The target was a PE domain-containing protein from Streptomyces.

Target sequence: MTDPVISNLRPHVWNSEQSVAFEAAIEAINGVVAAYSALIAEAENSPFSQGLVTEYRTLRTECQQVRKALRAEDTENVARVRAAYAAKLRELRESGA

Starting antibody Fv, with VH and VL each numbered sequentially: VH: QVQLQQSGPRLVRPSQTLSLTCAISGDSINTAYLFWSWIRQSPSRGLEWLGRTYVFRNVRNDYAVSVKSRITVNPDTSRNQFTLQLNSVTPEDTALYYCAREFSVIDIQDFDYWGQGTLVTVSS VL: QSALTQPASVSGSPGQSITISCTGTSSDVGNIDIVSWYQQHPDKAPKVLLYDVTKRPSGVSSRFSGSKSGNTASLTISGLQAEDQADYHCSSINSNGLTVFGGGTKLTVL

This is the structural model for those sequences.
């Protein structure tokens, strides 16, 4: 299945605003996934943190399920998901400083 | 564009089962970040969350302790709807019943779309 | 009986600011981490006003703001208007991850 946006040569494709918003939401989710991956790696370096490894893996899996379920045409859902994950990423970066 | 349309009887006899249906349009019941809840409201108790269903991958239901022994929430993915069954009702179950979409992502949880409400009277 | 305590009523005059509190009253909801606020006009379903303590959905006026201190969340309405007369409900999440509502607050605009 080809990407319709890439195969459409019209200027300002009719889904370009949705595509930008969707990509921003995906980027925010990916940021949180990456932050959990870093936390997992840190926790794996300590034998006293194995419960945290399991918890972070569960949370990362949930992020990946949201990413898979998100649909570009669901514009309000995309906006709310993006805002939630952007805020969470900021929180995780501040706590890991 | 999301709409929740409620249906069901408005008068129920004591000891019988209250049964309501919520039909979803503009959204899918099978969405990873959405739960589907029943909430009721009475003058004496205000808003009272009753229970919810989550359908993505596996059906999971959660119920308020106060009604847990009497409540069932059933999803129907083929009809994109969910039902409330509350057994053994008494006049204290008289209330305005709502279904609501529960948006639940990360640390965010709220009810952003509500049905129109159904006033159910439990009376002899 | 509610795990979240709200004042039963508050009142204010047009143009004033008012604040409605929502306090966790048990160890079950003692840490109010996730809070939402709902506005309900007579004969209407509740409408989400704020989520995650401070955030406004699209279309909600900036006159509505939220805050949290300790186990008390607050909804502030600035520039009070007649159409703000309504019931206001807070909600949070208990230790089992399930929703609880406050008892509700009736706002009267004088």
């Amino acid at each position: 299945m080809t990407d319709p946006v890439i195969s459409n040569l019209r200027p300002h494709v009719w889904n370009s605003e949705q595509s930008v918003a969707f990509e921003a939401a995906i980027e925010a989710i990916n940021g949180v996934v990456a932050a959990y991956s870093a936390l997992i790696a840190e926790a794996e370096n300590s034998p006293f943190s194995q419960g945290l490894v399991t918890e972070y893996r569960t949370l990362r899996t949930e992020c990946q399920q949201v990413r898979k379920a998100l649909r570009a045409e669901d514009t309000e859902n995309v906006a709310r998901v993006r805002a939630a994950y952007a805020a969470k990423l900021r929180e995780l970066r501040e706590s890991g400083a | 564009q999301v709409q929740l349309q409620q249906s069901g009887p408005r008068l129920v006899r004591p000891s019988q089962t209250l049964s309501l249906t919520c039909a979803i349009s503009g959204d899918s019941i099978n969405t990873a970040y959405l739960f589907w809840s029943w909430i009721r409201q009475s003058p004496s108790r205000g808003l009272e969350w009753l229970g919810r269903t989550y359908v993505f991958r596996n059906v999971r239901n959660d119920y308020a302790v106060s009604v847990k022994s009497r409540i069932t929430v059933n999803p129907d993915t083929s009809r994109n709807q969910f039902t409330l069954q509350l057994n053994s009702v008494t006049p204290e179950d008289t209330a305005l019943y709502y279904c609501a979409r529960e948006f639940s992502v990360i640390d965010i949880q709220d009810f952003d779309y509500w049905g129109q409400g159904t006033l159910v009277t439990v009376s002899s | 009986q509610s795990a979240l305590t709200q004042p039963a009523s508050v009142s204010g005059s047009p143009g004033q600011s008012i604040t409605i509190s929502c306090t966790g009253t048990s160890s079950d909801v003692g840490n109010i981490d996730i809070v939402s606020w709902y506005q309900q006009h007579p004969d209407k379903a509740p409408k989400v006003l704020l989520y995650d303590v401070t955030k406004r959905p699209s279309g909600v006026s900036s006159r509505f703001s939220g805050s949290k201190s300790g186990n008390t969340a607050s909804l502030t309405i600035s520039g009070l208007q007649a159409e703000d007369q309504a019931d206001y409900h807070c909600s949070s999440i208990n230790s089992n991850g399930l929703t609880v509502f406050g008892g509700g607050t009736k706002l009267t605009v004088l």

All structures and outcomes described here were predicted by computation and evaluated at the binding interface, and none was measured.

## Candidate 1

The edit VH p.Phe103Asp replaced a CDR-H3 ring that lay against target Arg80. It was predicted to be strongly deleterious relative to the starting design, which remained the reference. No reliable binding arrangement emerged. Although aspartate can pair with arginine, the loss of nonpolar surface probably mattered more.

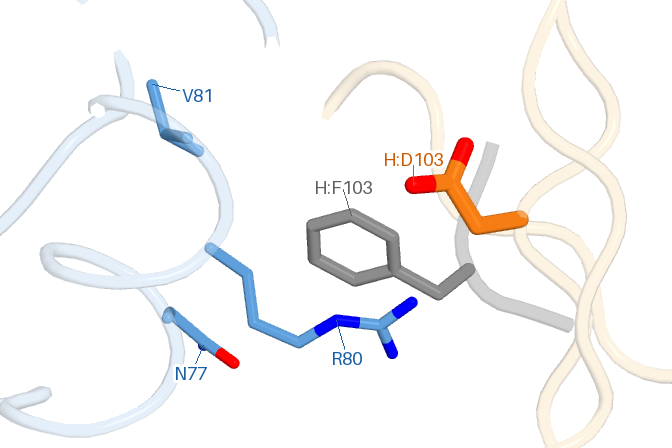
VH p.Phe103Asp is overlaid on the reference pose, with the old side chain gray, the new one orange and target Asn77, Arg80 and Val81 blue. Here and below, any dashes link polar atoms that lie close in one sampled model; only those that persist from model to model count as bonds in the text.

## Candidate 2

This candidate combined VH p.Ala32His + VH p.Asp112Tyr + VL p.Tyr51Glu. VH Ala32 in CDR-H1 had touched target Gln65, while target Arg80 had formed a salt bridge with VH Asp112 in CDR-H3 and grazed VL Tyr51 in the framework. The set was computed to be highly unfavorable and was dropped. The complex could not be placed with confidence, and no single edit could be blamed.

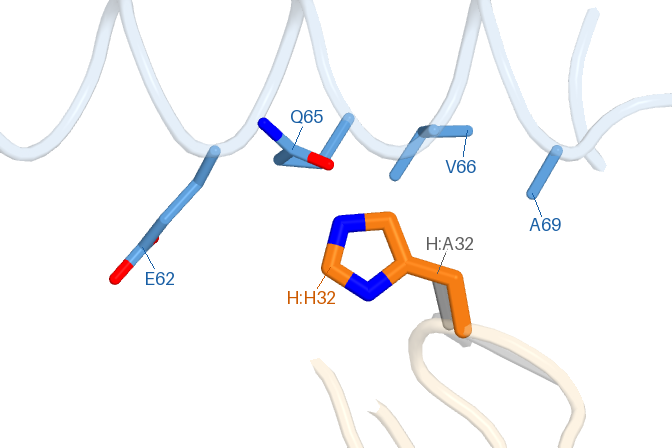
VH p.Ala32His is overlaid on the reference pose near target Glu62, Gln65, Val66 and Ala69.

## Candidate 3

VH p.Phe103Ile exchanged the ring on target Arg80 for a branched aliphatic side chain. It was predicted to be neutral, and the reference stood. Isoleucine still rested on target Arg80, while VH Arg101 gained a salt bridge to target Asp74 and VH Asp112 lost its own. Beside the aspartate result, this suggested that hydrophobicity mattered more here than aromaticity.

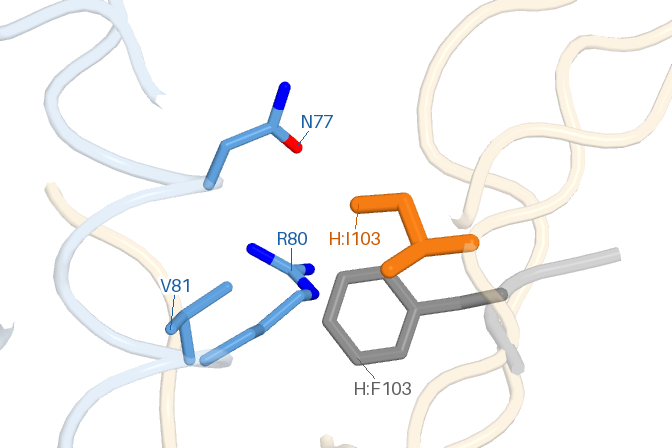
VH p.Phe103Ile is shown with target Asn77, Arg80 and Val81.

## Candidate 4

VH p.Phe103His + VH p.Val105Trp + VL p.Tyr51Phe altered two neighbors of target Arg80 and the CDR-H3 valine that met target Ala84 and Tyr85. Together they were expected to hurt and were not kept. Without a dependable model of the complex, the polarity of histidine and the bulk of tryptophan remained only possible causes.

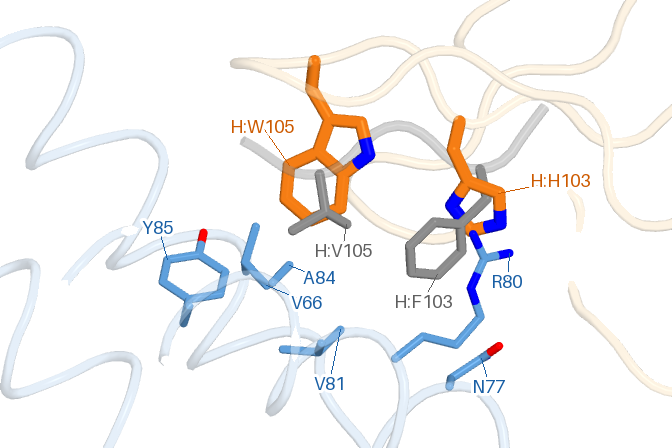
VH p.Phe103His + VH p.Val105Trp are overlaid on the reference pose near target Arg80, Val81, Ala84 and Tyr85.

## Candidate 5

The next edits were VH p.Ala32Pro + VH p.Ile106Phe + VH p.Ile108Thr. The alanine had contacted target Gln65; in CDR-H3, VH Ile106 had met target Tyr85 and Lys88, and VH Ile108 had met target Ala84. The combination was predicted to be beneficial and became the reference.

VH Pro32 lay against target Val66 and Ala69, and VH Phe106 added target Ala84 to that position's contacts, whereas VH Thr108 only brushed target Arg80 and Ala84. Proline may have stiffened its loop and phenylalanine covered more of the helix, but this candidate did not separate their contributions.

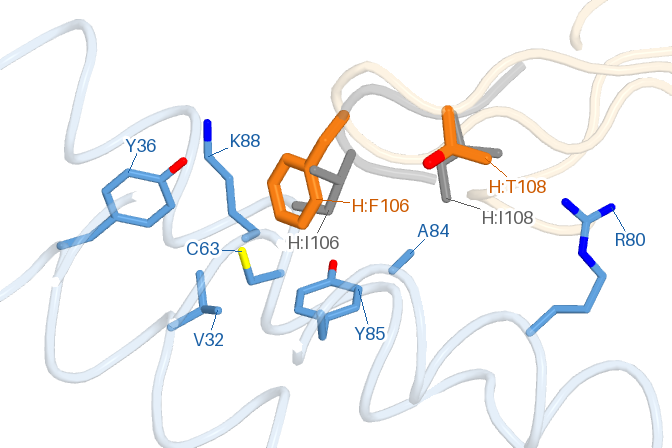
VH p.Ile106Phe + VH p.Ile108Thr are shown with target residues including Arg80, Ala84, Tyr85 and Lys88.

## Candidate 6

This candidate carried VH p.Tyr33His + VH p.Arg101Asp + VH p.Tyr113Phe. VH Tyr33 in CDR-H1 had covered target Val66, Leu70, Asn77 and Val81. Both it and VH Arg101, which sat near the positive charge of target Arg80, had hydrogen-bonded to target Asn77; VH Tyr113 had no persistent contact.

The edits were predicted to be severely damaging and were discarded. No trustworthy pose resulted, but disruption around target Asn77 plausibly outweighed any relief of charge repulsion.

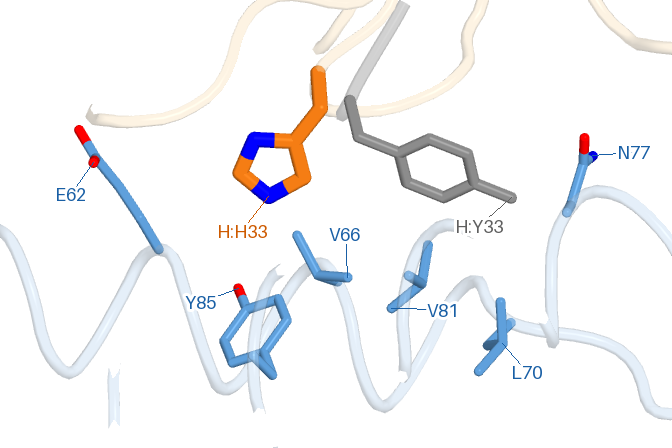
VH p.Tyr33His is overlaid on the reference pose near target Val66, Leu70, Asn77 and Val81.

## Candidate 7

VH p.Tyr54Asn shortened a CDR-H2 residue that had no lasting contact with the target. It was computed to be favorable and was carried into the reference. The asparagine made no lasting contact either, so the interface contacts did not explain the gain.

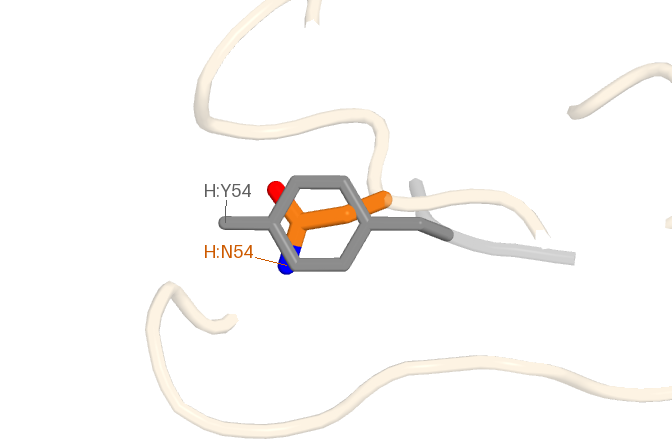
VH p.Tyr54Asn is shown with no target residue close enough to be drawn.

## Candidate 8

VH p.Pro32Ser put a small polar residue where proline had rested on target Gln65, Val66 and Ala69. It was expected to hurt considerably, and proline was retained. Serine hydrogen-bonded to the backbone of target Gln65 but gave up the packing, and VH Asp27 came near the like-charged target Asp74. The hydrogen bond apparently could not replace the nonpolar contact, or perhaps the rigidity, of proline.

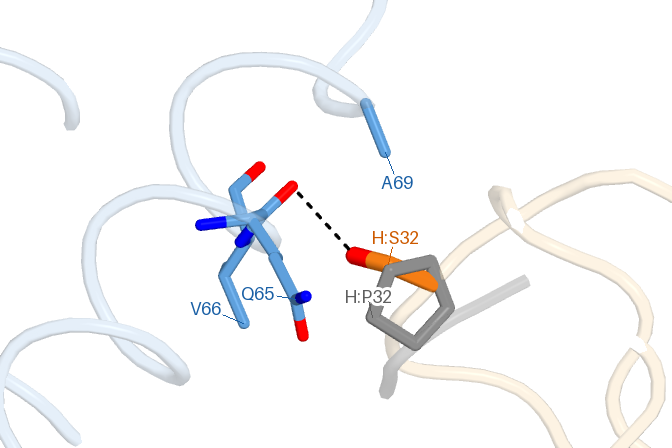
VH p.Pro32Ser is shown with target Gln65, Val66 and Ala69.

## Candidate 9

VH p.Phe106Ile restored the starting residue in place of the ring spanning target Ala84, Tyr85 and Lys88. The reversion was predicted to be deleterious and was not adopted. Isoleucine kept target Tyr85 and Lys88, but neither it nor VH Val105 packed against target Ala84. A salt bridge gained between VH Asp107 and target Lys88 seemingly failed to offset the reduced coverage.

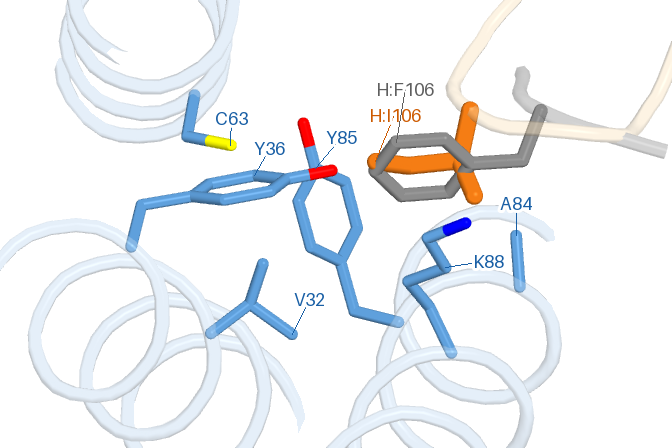
VH p.Phe106Ile is shown with target residues including Ala84, Tyr85 and Lys88.

## Candidate 10

VH p.Phe56Tyr added a hydroxyl to the CDR-H2 ring that leaned on target Gln65. It was predicted to be tolerated, without gain, and the reference was unchanged. Tyrosine made the same contact, and its hydroxyl appeared to find no partner on the target.

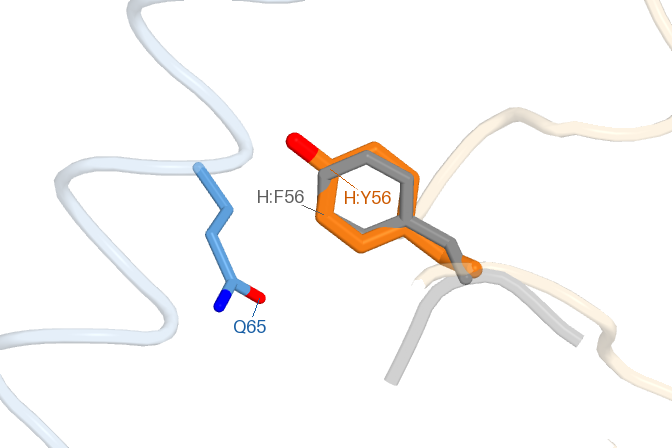
VH p.Phe56Tyr is shown with target Gln65.

## Candidate 11

VL p.Tyr51Phe, now made alone, removed the hydroxyl from the framework ring that lay against target Arg80 in the reference. It was predicted to be advantageous and was carried forward. Phenylalanine reached target Ala79 as well as Arg80, and VH Tyr33, Thr108 and Asp110 gained packing against target Ala69, Ala84 and Arg80, respectively. The less polar ring probably settled more closely on the helix, which suggested that the loss in candidate 4 came from its VH edits.

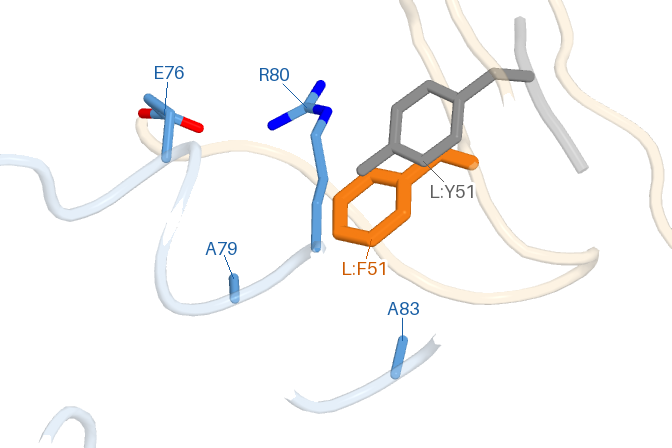
VL p.Tyr51Phe is shown with target Glu76, Ala79, Arg80 and Ala83.

## Candidate 12

VH p.Phe106Ile was applied to the new reference, whose ring still contacted target Ala84, Tyr85 and Lys88. It was computed to be highly unfavorable, so phenylalanine stayed. Target Ala84 again lost its packing with VH positions 105 and 106, and VH Phe103 lost target Val81. VH Asp107 and Asp112 also approached acidic target residues, although the latter regained its salt bridge to target Arg80. The ring thus seemed to help seat the whole CDR-H3 loop.

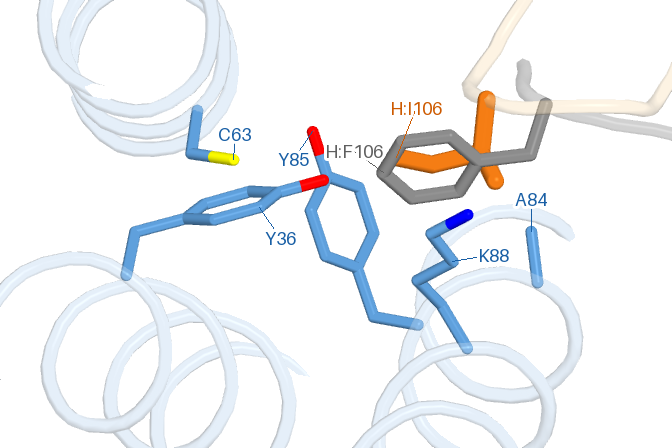
VH p.Phe106Ile is shown with target Tyr36, Cys63, Ala84, Tyr85 and Lys88.

## Candidate 13

This candidate combined VH p.Tyr33Phe + VH p.Thr108Ile + VH p.Asp112Ala. The tyrosine had covered target Val66, Ala69, Leu70 and Asn77, the threonine had met target Ala84, and the aspartate had only skimmed target Asn77 and Arg80. The set was expected to help and became the reference.

VH Phe33 kept the same partners, VH Ile108 extended across target Arg80, Ala83 and Ala84, and VH Ala112 stayed peripheral. VH Arg101 also gained a hydrogen bond to target Asn77. Broader packing by isoleucine was a plausible contributor, although no edit was tested alone.

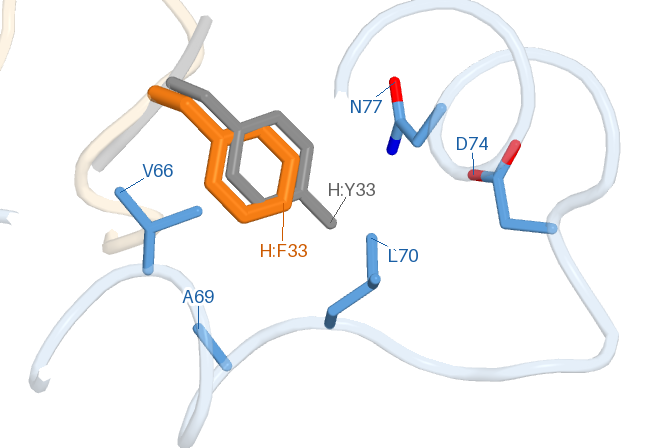
VH p.Tyr33Phe is shown with target Val66, Ala69, Leu70, Asp74 and Asn77.

## Candidate 14

VH p.Phe56Met + VH p.Phe103Trp + VH p.Val105Ala changed the residues resting, in turn, on target Gln65, on target Arg80 and Val81, and on target Ala84 and Tyr85. Predicted to be strongly deleterious, the candidate was set aside. Methionine and alanine both lost steady contact. Tryptophan kept the old partners and hydrogen-bonded to target Asn77, but VH Phe33 lost target Ala69, Leu70 and Asn77. Crowding by the larger ring may have compounded the other losses.

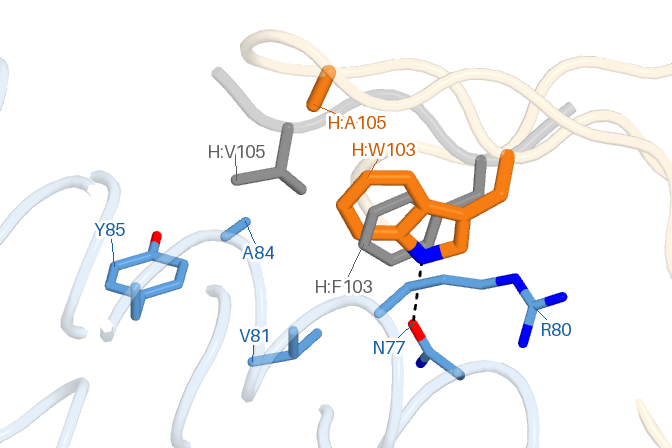
VH p.Phe103Trp + VH p.Val105Ala are shown with target Asn77, Arg80, Val81, Ala84 and Tyr85.

## Candidate 15

VL p.Phe51Gln substituted a flexible amide for the ring on target Ala79 and Arg80. It was predicted to be very damaging, and the reference was kept. Glutamine retained only target Arg80, from which VH Ile108 withdrew, and VH Arg101 lost its hydrogen bond to target Asn77. A new salt bridge between VH Arg57 and target Glu62 did not compensate, consistent with a preference for a nonpolar ring at VL position 51.

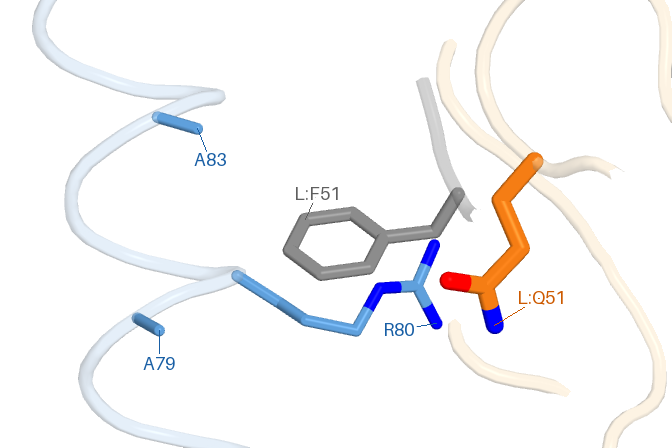
VL p.Phe51Gln is shown with target Ala79, Arg80 and Ala83.

## Candidate 16

The edits were VH p.Ser28Arg + VH p.Val105Ala + VH p.Asp110Asn. The CDR-H1 serine had no regular target contact, the valine had touched target Ala84 and Tyr85, and the CDR-H3 aspartate had both packed and formed a salt bridge with target Arg80. The combination was expected to hurt greatly and was not retained. Its pose was uncertain, so loss of the charge pair and of the valine's packing were likely but unconfirmed causes.

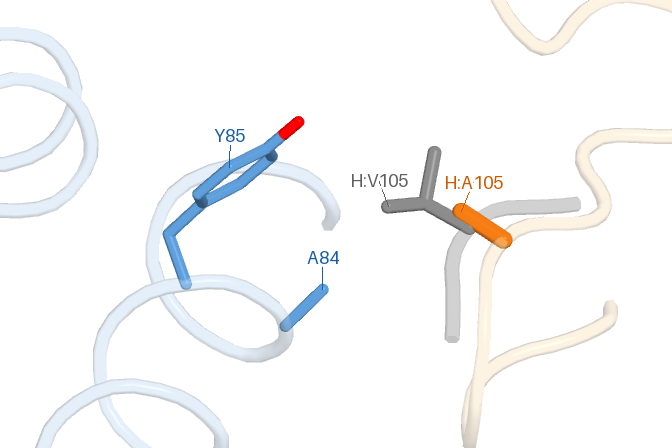
VH p.Val105Ala is overlaid on the reference pose near target Ala84 and Tyr85.

## The resulting design and the preferences of the target

Candidate 13 was the best design overall, predicted to be far more favorable than the start and modelled with a confident interface. It differed from the start by VH p.Ala32Pro + VH p.Tyr33Phe + VH p.Tyr54Asn + VH p.Ile106Phe + VH p.Asp112Ala + VL p.Tyr51Phe.

Final sequences: VH: QVQLQQSGPRLVRPSQTLSLTCAISGDSINTPFLFWSWIRQSPSRGLEWLGRTNVFRNVRNDYAVSVKSRITVNPDTSRNQFTLQLNSVTPEDTALYYCAREFSVFDIQDFAYWGQGTLVTVSS VL: QSALTQPASVSGSPGQSITISCTGTSSDVGNIDIVSWYQQHPDKAPKVLLFDVTKRPSGVSSRFSGSKSGNTASLTISGLQAEDQADYHCSSINSNGLTVFGGGTKLTVL

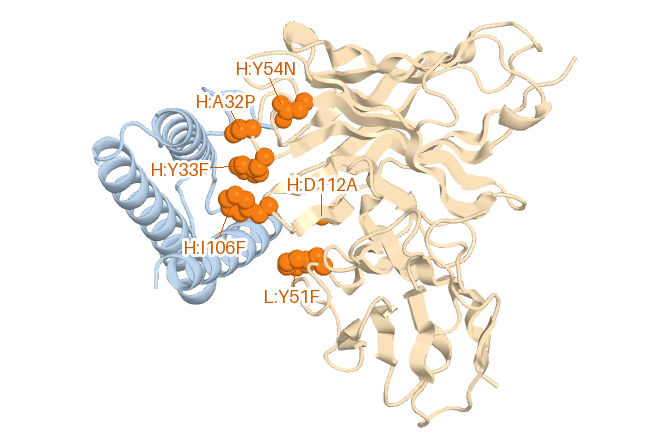
The final complex is shown with the target pale blue, the binder pale orange and the side chains that differ from the start as orange spheres.

The predictions favored nonpolar coverage of two helical stretches of the target. Along target Ala79 to Lys88, single edits supported phenylalanine at VH 106 and VL 51, and either phenylalanine or isoleucine at VH 103. VH Val105 and Ile108 completed this surface, although they were varied only in combinations. Around target Gln65 to Ala69, the favored residues were proline at VH 32 and aromatic rings at VH 33 and 56. Away from the contacts, asparagine was preferred to tyrosine at VH 54.

Charge pairs bordered the packing in the final model: VH Asp110 with target Arg80, VH Arg101 with target Asp74, and VH Asp27 with target Arg71. None was tested in isolation.

The predictions disfavored aspartate at VH 103, serine at VH 32, glutamine at VL 51 and the smaller isoleucine at VH 106, as well as combinations that resized VH Val105 or replaced VH Arg101 or Asp110. Overall, they favored keeping closely fitted hydrophobic side chains over trading that packing for an added hydrogen bond or salt bridge.